# Binder design against a SciE type virulence protein from Acetobacteraceae

Target sequence: MPEFLDGATENMRLVLAALVALREGDAAEAARLSAAAEGARPHVAGRAAGVAFDDFRDADDLCAGFFEVLTSTGKYFWIPTERVDSIEFHAPKRARDPMWRRASMSVRNGPDGEVYIPAIYGNDDPALADQLKLGRATDWVGDPVVRGVGQHLYLVGEEAVGAMDLTTLEFDEGASPA

Starting minibinder: MSDPRESQQYILRGFKESDDPELREKGTQLIAKLRERGIDIDDPDFFEKALDAFDEVAEELGLVDENGRLFDYSSRR

Backbone model:
Amino acid sequence: MPEFLDGATENMRLVLAALVALREGDAAEAARLSAAAEGARPHVAGRAAGVAFDDFRDADDLCAGFFEVLTSTGKYFWIPTERVDSIEFHAPKRARDPMWRRASMSVRNGPDGEVYIPAIYGNDDPALADQLKLGRATDWVGDPVVRGVGQHLYLVGEEAVGAMDLTTLEFDEGASPA
Amino acid sequence: MSDPRESQQYILRGFKESDDPELREKGTQLIAKLRERGIDIDDPDFFEKALDAFDEVAEELGLVDENGRLFDYSSRR
């Protein structure tokens, strides 16, 4: 169970419910909840390496509205995108970076600090293809709820950008309704 | 959605089942070398205990390419 800054957002609550429906094998309910979660996701504009975008999300249907964040003490947070002021991803110089990119994150009306952002989608299949395990490829599973495998892929406006290719993200204050 | 602290442990353990014998060997060496440093791949606190040691072990075993990336799979046949 992840932790939240000020409780789960509506997007996050719907994502949690969709994850439960998936675990129970209720594909229709998972699809309904996933669609509702996307409808509740605020659209956030900003800049990626100085290039403007009008919306930012993860391409995975169930982590579209937030960043998964780990602290050096092992805490696991979901940080909603609309609460992020900026992220500066440190250059990927170390072997652990494809697993956990070190980043400086500034949260509006919240903490600033160093965090670790997984660059590889969580997966517990030991038979996962090596390219996906190493974050050298991205694949998609599931229908209609689409889940990512391998390197996280973000939709930066209309452009797909891999987690290992991000450098700086700056988010405008205030989100547009979904 | 798997907890990223736990799912990364599953990924690392999974190298033993790789079709690439070199990746199987390197993954086994990585896990054994971490254990020599007192870091058990099965430890529930693996993430925070391995933050620095993982990089050191990977470099020591020659598992990183010239850009610091873990094992260059693209060169396998």

All structures and binding outcomes here are predictions from modelled interfaces, not measurements.

## Round 1: F47T and D55E

With F to T at position 47 and D to E at position 55, the binder is predicted to match the starting design, which remains the working design. In helix 3, F47 lies against target L70, G74, W100 and Y116, whereas threonine reaches only W100. E55 trades salt bridges with target R94 and R96 for contact with P92. New hydrogen bonds elsewhere may compensate.

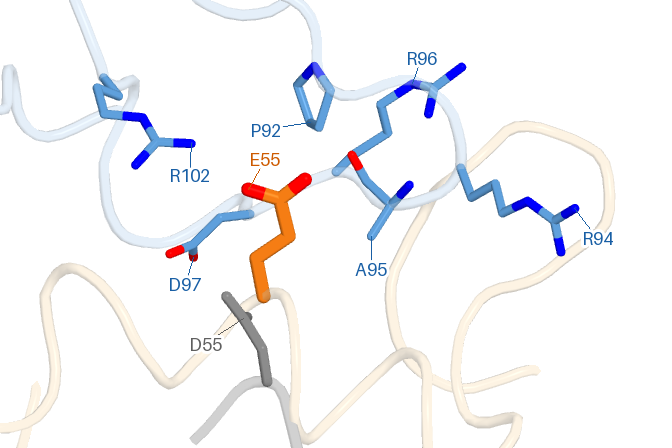
D55E near target P92, R94 and R96, with the old side chain gray, the new one orange and target residues blue. Throughout, dashed lines are the polar contacts of just the one model drawn; the text counts only contacts that most of the models share.

## Round 2: F47N and L51M

F to N at position 47 and L to M at position 51 yield a binder predicted to grip far less firmly. No reliable pose emerges. Both original side chains touch target Y116, and polar asparagine with flexible methionine may suit that aromatic surface poorly.

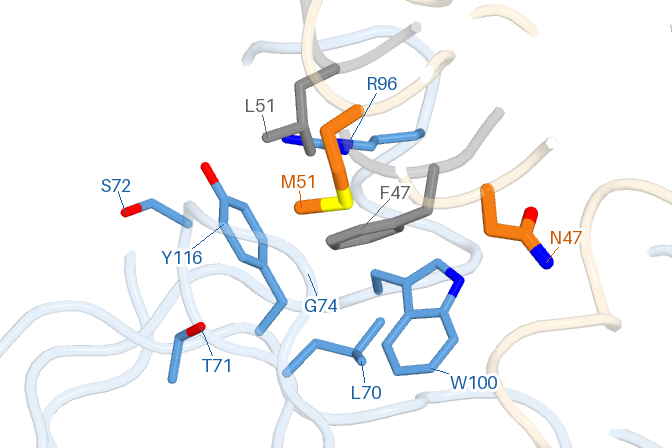
F47N and L51M near target L70, S72, W100 and Y116.

## Round 3: S18D and D55E

On trying S to D at position 18 and D to E at position 55, modelled binding drops. The binder's placement becomes uncertain. Loop residue S18 hydrogen-bonds to target D130, which an aspartate could repel. Since E55 was tolerated in round 1, suspicion falls on D18, though it is not tested alone.

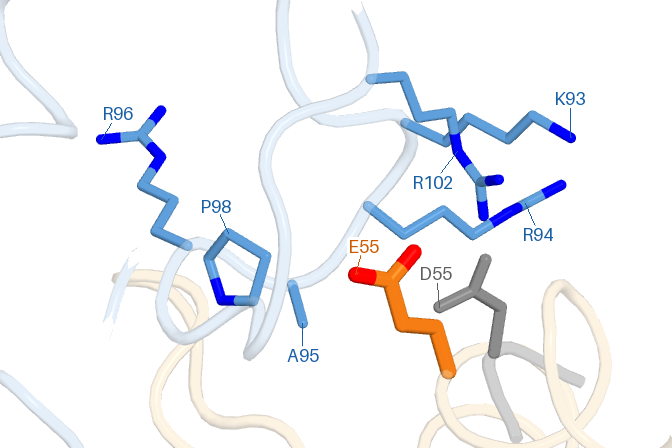
D55E near target R94, A95 and R96.

## Round 4: S2R and D55N

With S to R at position 2 and D to N at position 55, the binder is predicted to outbind the working design. Near the N-terminus, S2 touches only target G122, while arginine also reaches N123 and forms a salt bridge with D124. N55 gives up its salt bridges but keeps hydrogen bonds to the backbone of target A95 and R96. Both replacements are carried forward.

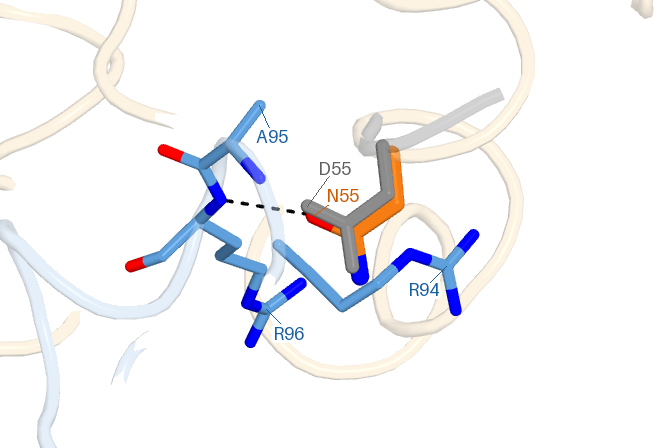
D55N beside target R94, A95 and R96.

## Round 5: I11Y and L70A

I to Y at position 11 and L to A at position 70 yield a much weaker predicted grip. In helix 1, tyrosine keeps target K133 but exchanges M99 for I120 and L128, perhaps being too bulky for isoleucine's place. In the binder's C-terminal loop, A70 loses a backbone hydrogen bond to target R136. Either replacement could be responsible.

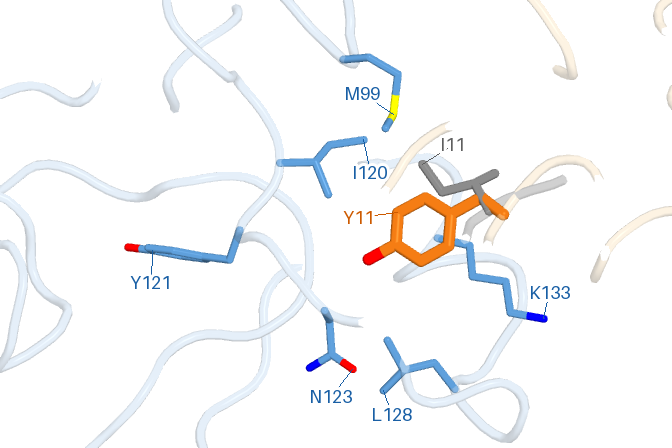
I11Y among target M99, I120, L128 and K133.

## Round 6: P4I

After P to I at position 4, modelled binding falls sharply. Isoleucine still meets target Y76 and P118, but the backbone hydrogen bond to W100 disappears, and binder M1 and F47 also lose contacts. Proline's rigid ring probably sets the start of helix 1 in a way that hydrophobic bulk cannot.

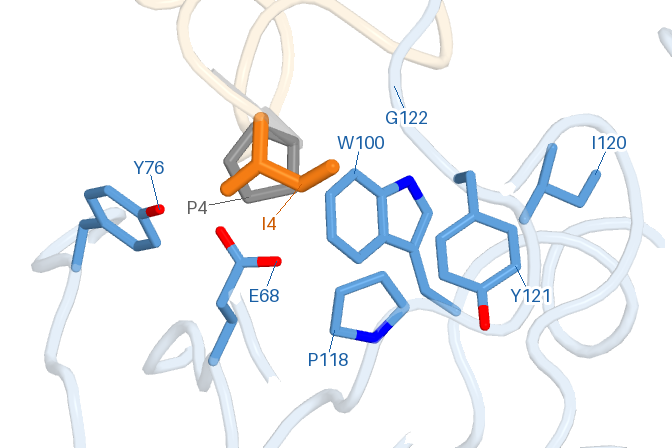
P4I near target Y76, W100 and P118.

## Round 7: G14V

With G to V at position 14, the binder is expected to match the working design, which is retained. Valine adds contact with target K133 and L134 from helix 1 but loses glycine's backbone hydrogen bond to K133, apparently an even exchange.

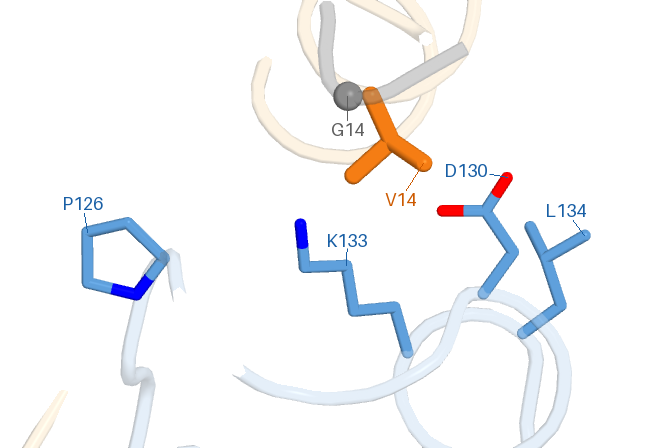
G14V beside target K133 and L134.

## Round 8: S7T and N67K

S to T at position 7 and N to K at position 67 yield a binder predicted to grip more firmly. In helix 1, threonine's extra methyl group rests on target W100 and I120, which serine only grazes. Loop position 67 remains marginal to target P92 and K93. Elsewhere, binder Q8 gains a hydrogen bond to target R96, and binder D52 a salt bridge to R94. The contacts point toward T7 without isolating it, and both replacements join the working design.

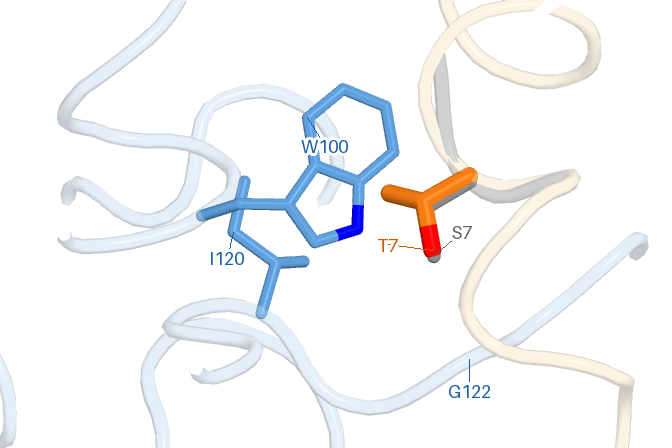
S7T near target W100, I120 and G122.

## Round 9: P4L and Q8R

On trying P to L at position 4 and Q to R at position 8, modelled binding drops steeply. Leucine loses target P118 and, like isoleucine before it, the backbone bond to W100. R8 forms a salt bridge with target D97 but gives up glutamine's hydrogen bond to R96. Losing proline may be explanation enough, given round 6.

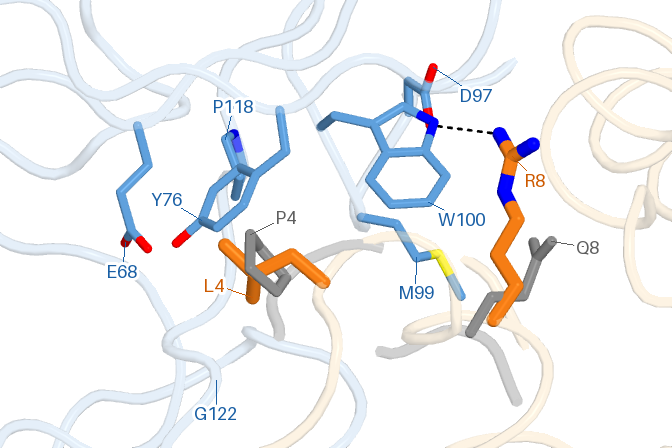
P4L and Q8R near target Y76, D97, W100 and P118.

## Round 10: F47I and L70F

With F to I at position 47 and L to F at position 70, the binder is predicted to fall far short of the working design. No dependable pose is available to explain why. Threonine was tolerated at 47, whereas both variants at binder position 70 fare badly, so that leucine may matter, although it never changes alone.

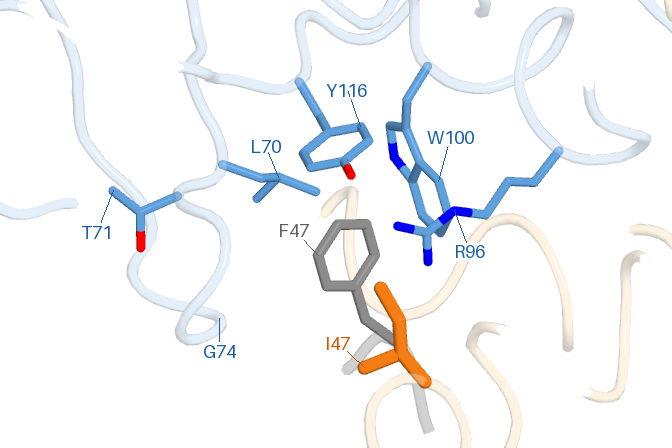
F47I near target L70, W100 and Y116.

## Round 11: V64F

V to F at position 64 yields a weaker predicted grip. The ring reaches target A95, which this loop valine scarcely meets, but binder P4 and Q8 lose their hydrogen bonds and T7 leaves target I120. The added bulk may shift the binder at the expense of helix 1.

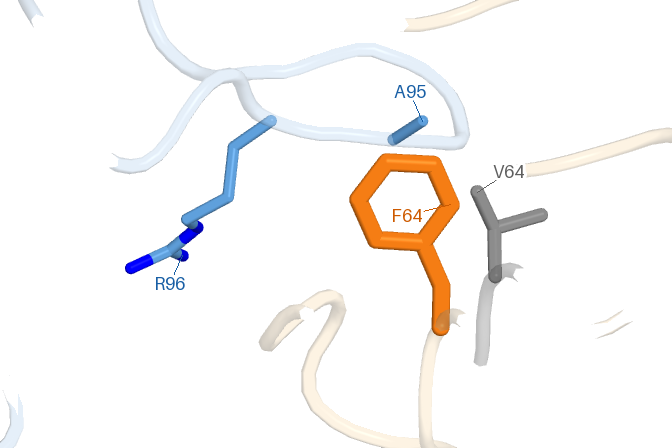
V64F beside target A95 and R96.

## Round 12: N55D

After N to D at position 55, modelled binding holds steady, and N55 stays. Aspartate restores the salt bridges to target R94 and R96, while binder Q8 loses its hold on R96. Charge here seems optional, which suggests that R2 supplied the gain in round 4.

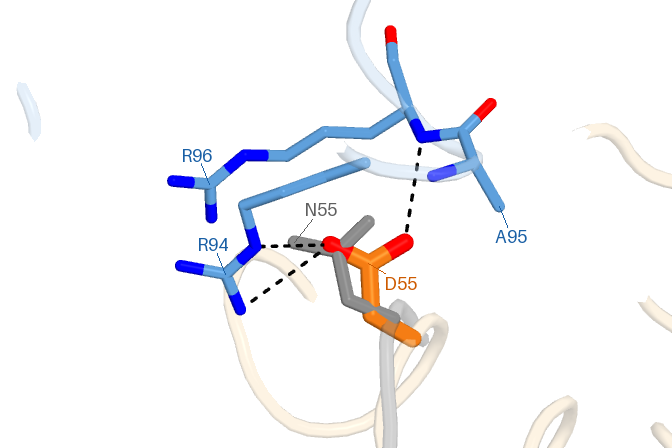
N55D beside target R94, A95 and R96.

## Round 13: R5Q

With R to Q at position 5, the binder is predicted to underperform the working design by a wide margin. The model cannot place it with confidence. From helix 1, R5 lies along target L70, G74 and Y76 and hydrogen-bonds to the G74 backbone. Shorter, neutral glutamine probably cannot do both.

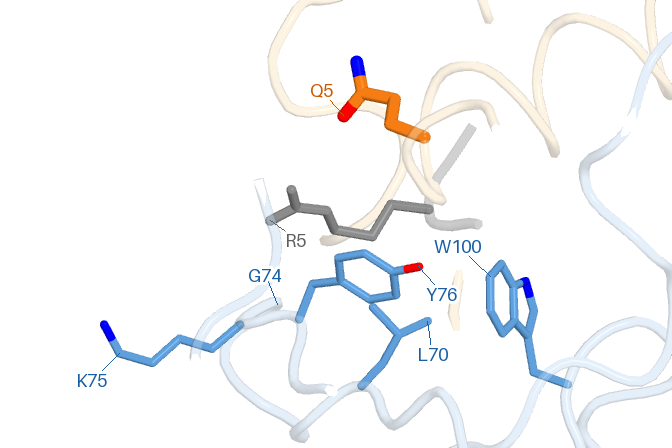
R5Q near target L70, G74 and Y76.

## Round 14: A58S and Y73I

A to S at position 58 and Y to I at position 73 yield a predicted grip about as firm as before, and neither is kept. Position 58, in helix 3, hardly reaches target A95 either way. In the C-terminal loop, I73 keeps target Q131 and exchanges R136 for D130 and L134, suggesting that this edge accepts different shapes.

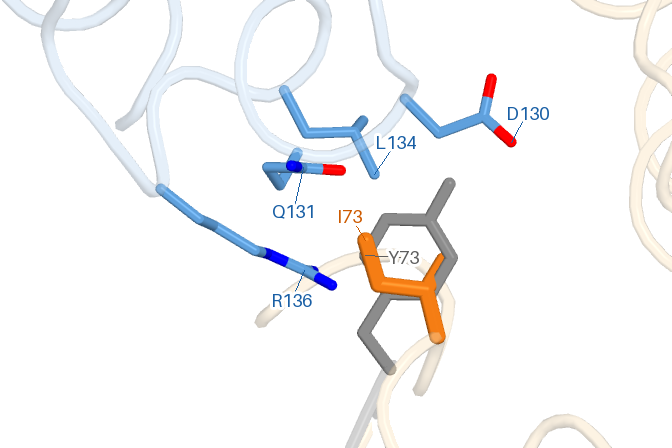
Y73I near target D130, Q131, L134 and R136.

## Round 15: Y10F and L51Q

On trying Y to F at position 10 and L to Q at position 51, modelled binding is little changed, so the working design stands. In helix 1, F10 spreads beyond target D124 to N123, D125, L128 and K133. Q51 leaves target Y116 but hydrogen-bonds to the S72 backbone. Gains and losses may cancel.

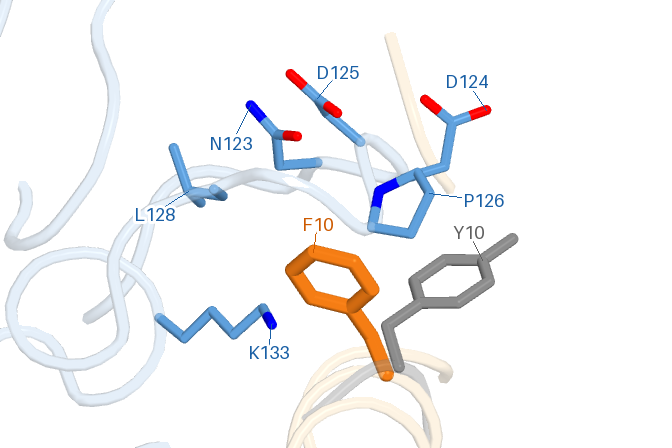
Y10F near target N123, D124, L128 and K133.

## Round 16: R69Y

With R to Y at position 69, the binder is predicted to outbind the working design. The loop arginine has no lasting target contact, whereas tyrosine lies against P92, K93 and P98 and hydrogen-bonds to the P92 backbone. Aromatic rings suit proline surfaces, and this new foothold seems to outweigh the backbone bonds to target R136 lost by binder L70 and F71. Y69 is carried forward.

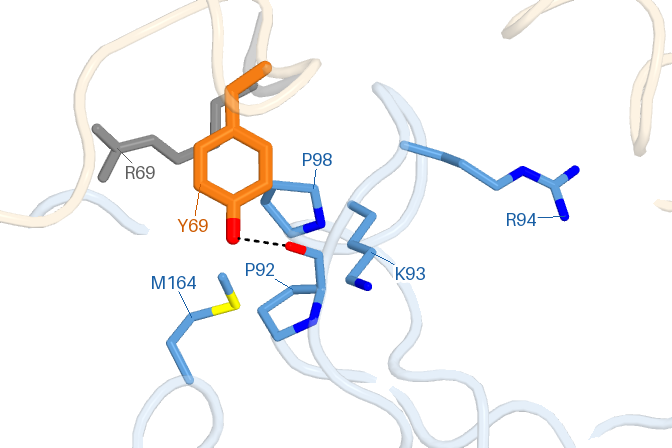
R69Y near target P92, K93 and P98.

## Round 17: I11E and S18N

I to E at position 11 and S to N at position 18 yield a far weaker predicted grip. The pose is unresolved. Glutamate puts a charge where isoleucine meets target M99, K133 and L134, a largely hydrophobic patch, and asparagine may disturb serine's bond to target D130. Their effects cannot be separated.

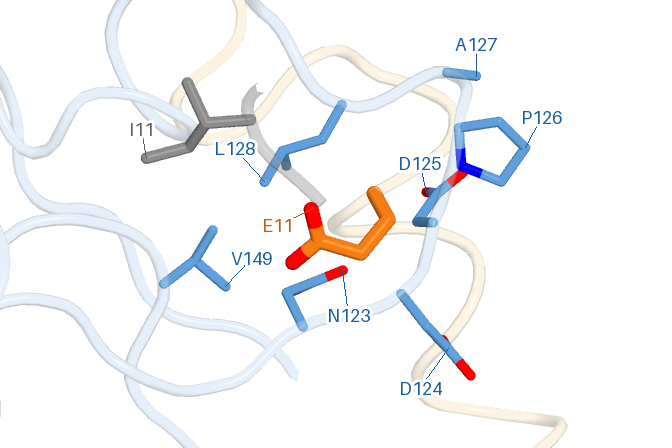
I11E, laid onto the earlier design's pose, near target N123, D124 and L128.

## The resulting design

The best design comes from round 16 and carries R2, T7, N55, K67 and Y69. It is predicted to bind far better than the start, with a confidently modelled interface.

Final sequence: MRDPRETQQYILRGFKESDDPELREKGTQLIAKLRERGIDIDDPDFFEKALDAFNEVAEELGLVDEKGYLFDYSSRR

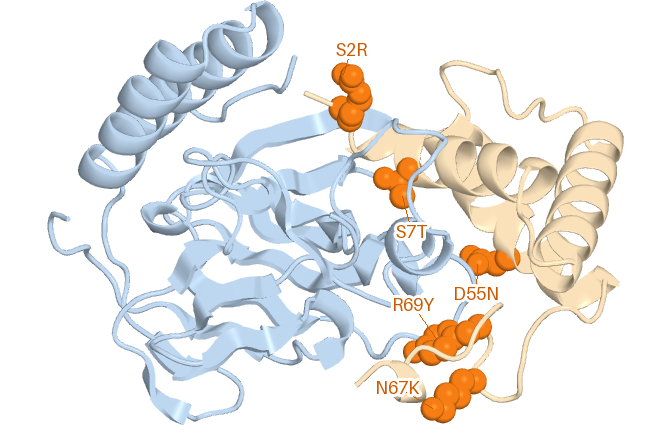
The final complex, with the target pale blue, the binder pale orange and side chains that differ from the start as orange spheres.

## What the target wants from a binder

The predictions favor a firmly seated helix 1, with proline at 4 against target Y76 and P118 and arginine at 5 along G74 and Y76. They also favor tyrosine at 69 over target P92 and P98. Evidence from paired replacements supports arginine at 2 for target D124, threonine at 7 for W100 and I120, isoleucine at 11 for M99 and L134, and serine at 18 for D130.

In helix 3, F47 and L51 cover the surface around target Y116, with some latitude at each. Position 55 can be asparagine or aspartate, both of which bond to the backbone of target A95 and R96.

The predictions argue against replacing binder P4 or R5 and against phenylalanine at 64. Less certainly, they discourage bulk or charge at 11, an acid at 18 and changes to binder L70. Added contacts or salt bridges are no guarantee of better modelled binding, especially when helix 1 loses its own.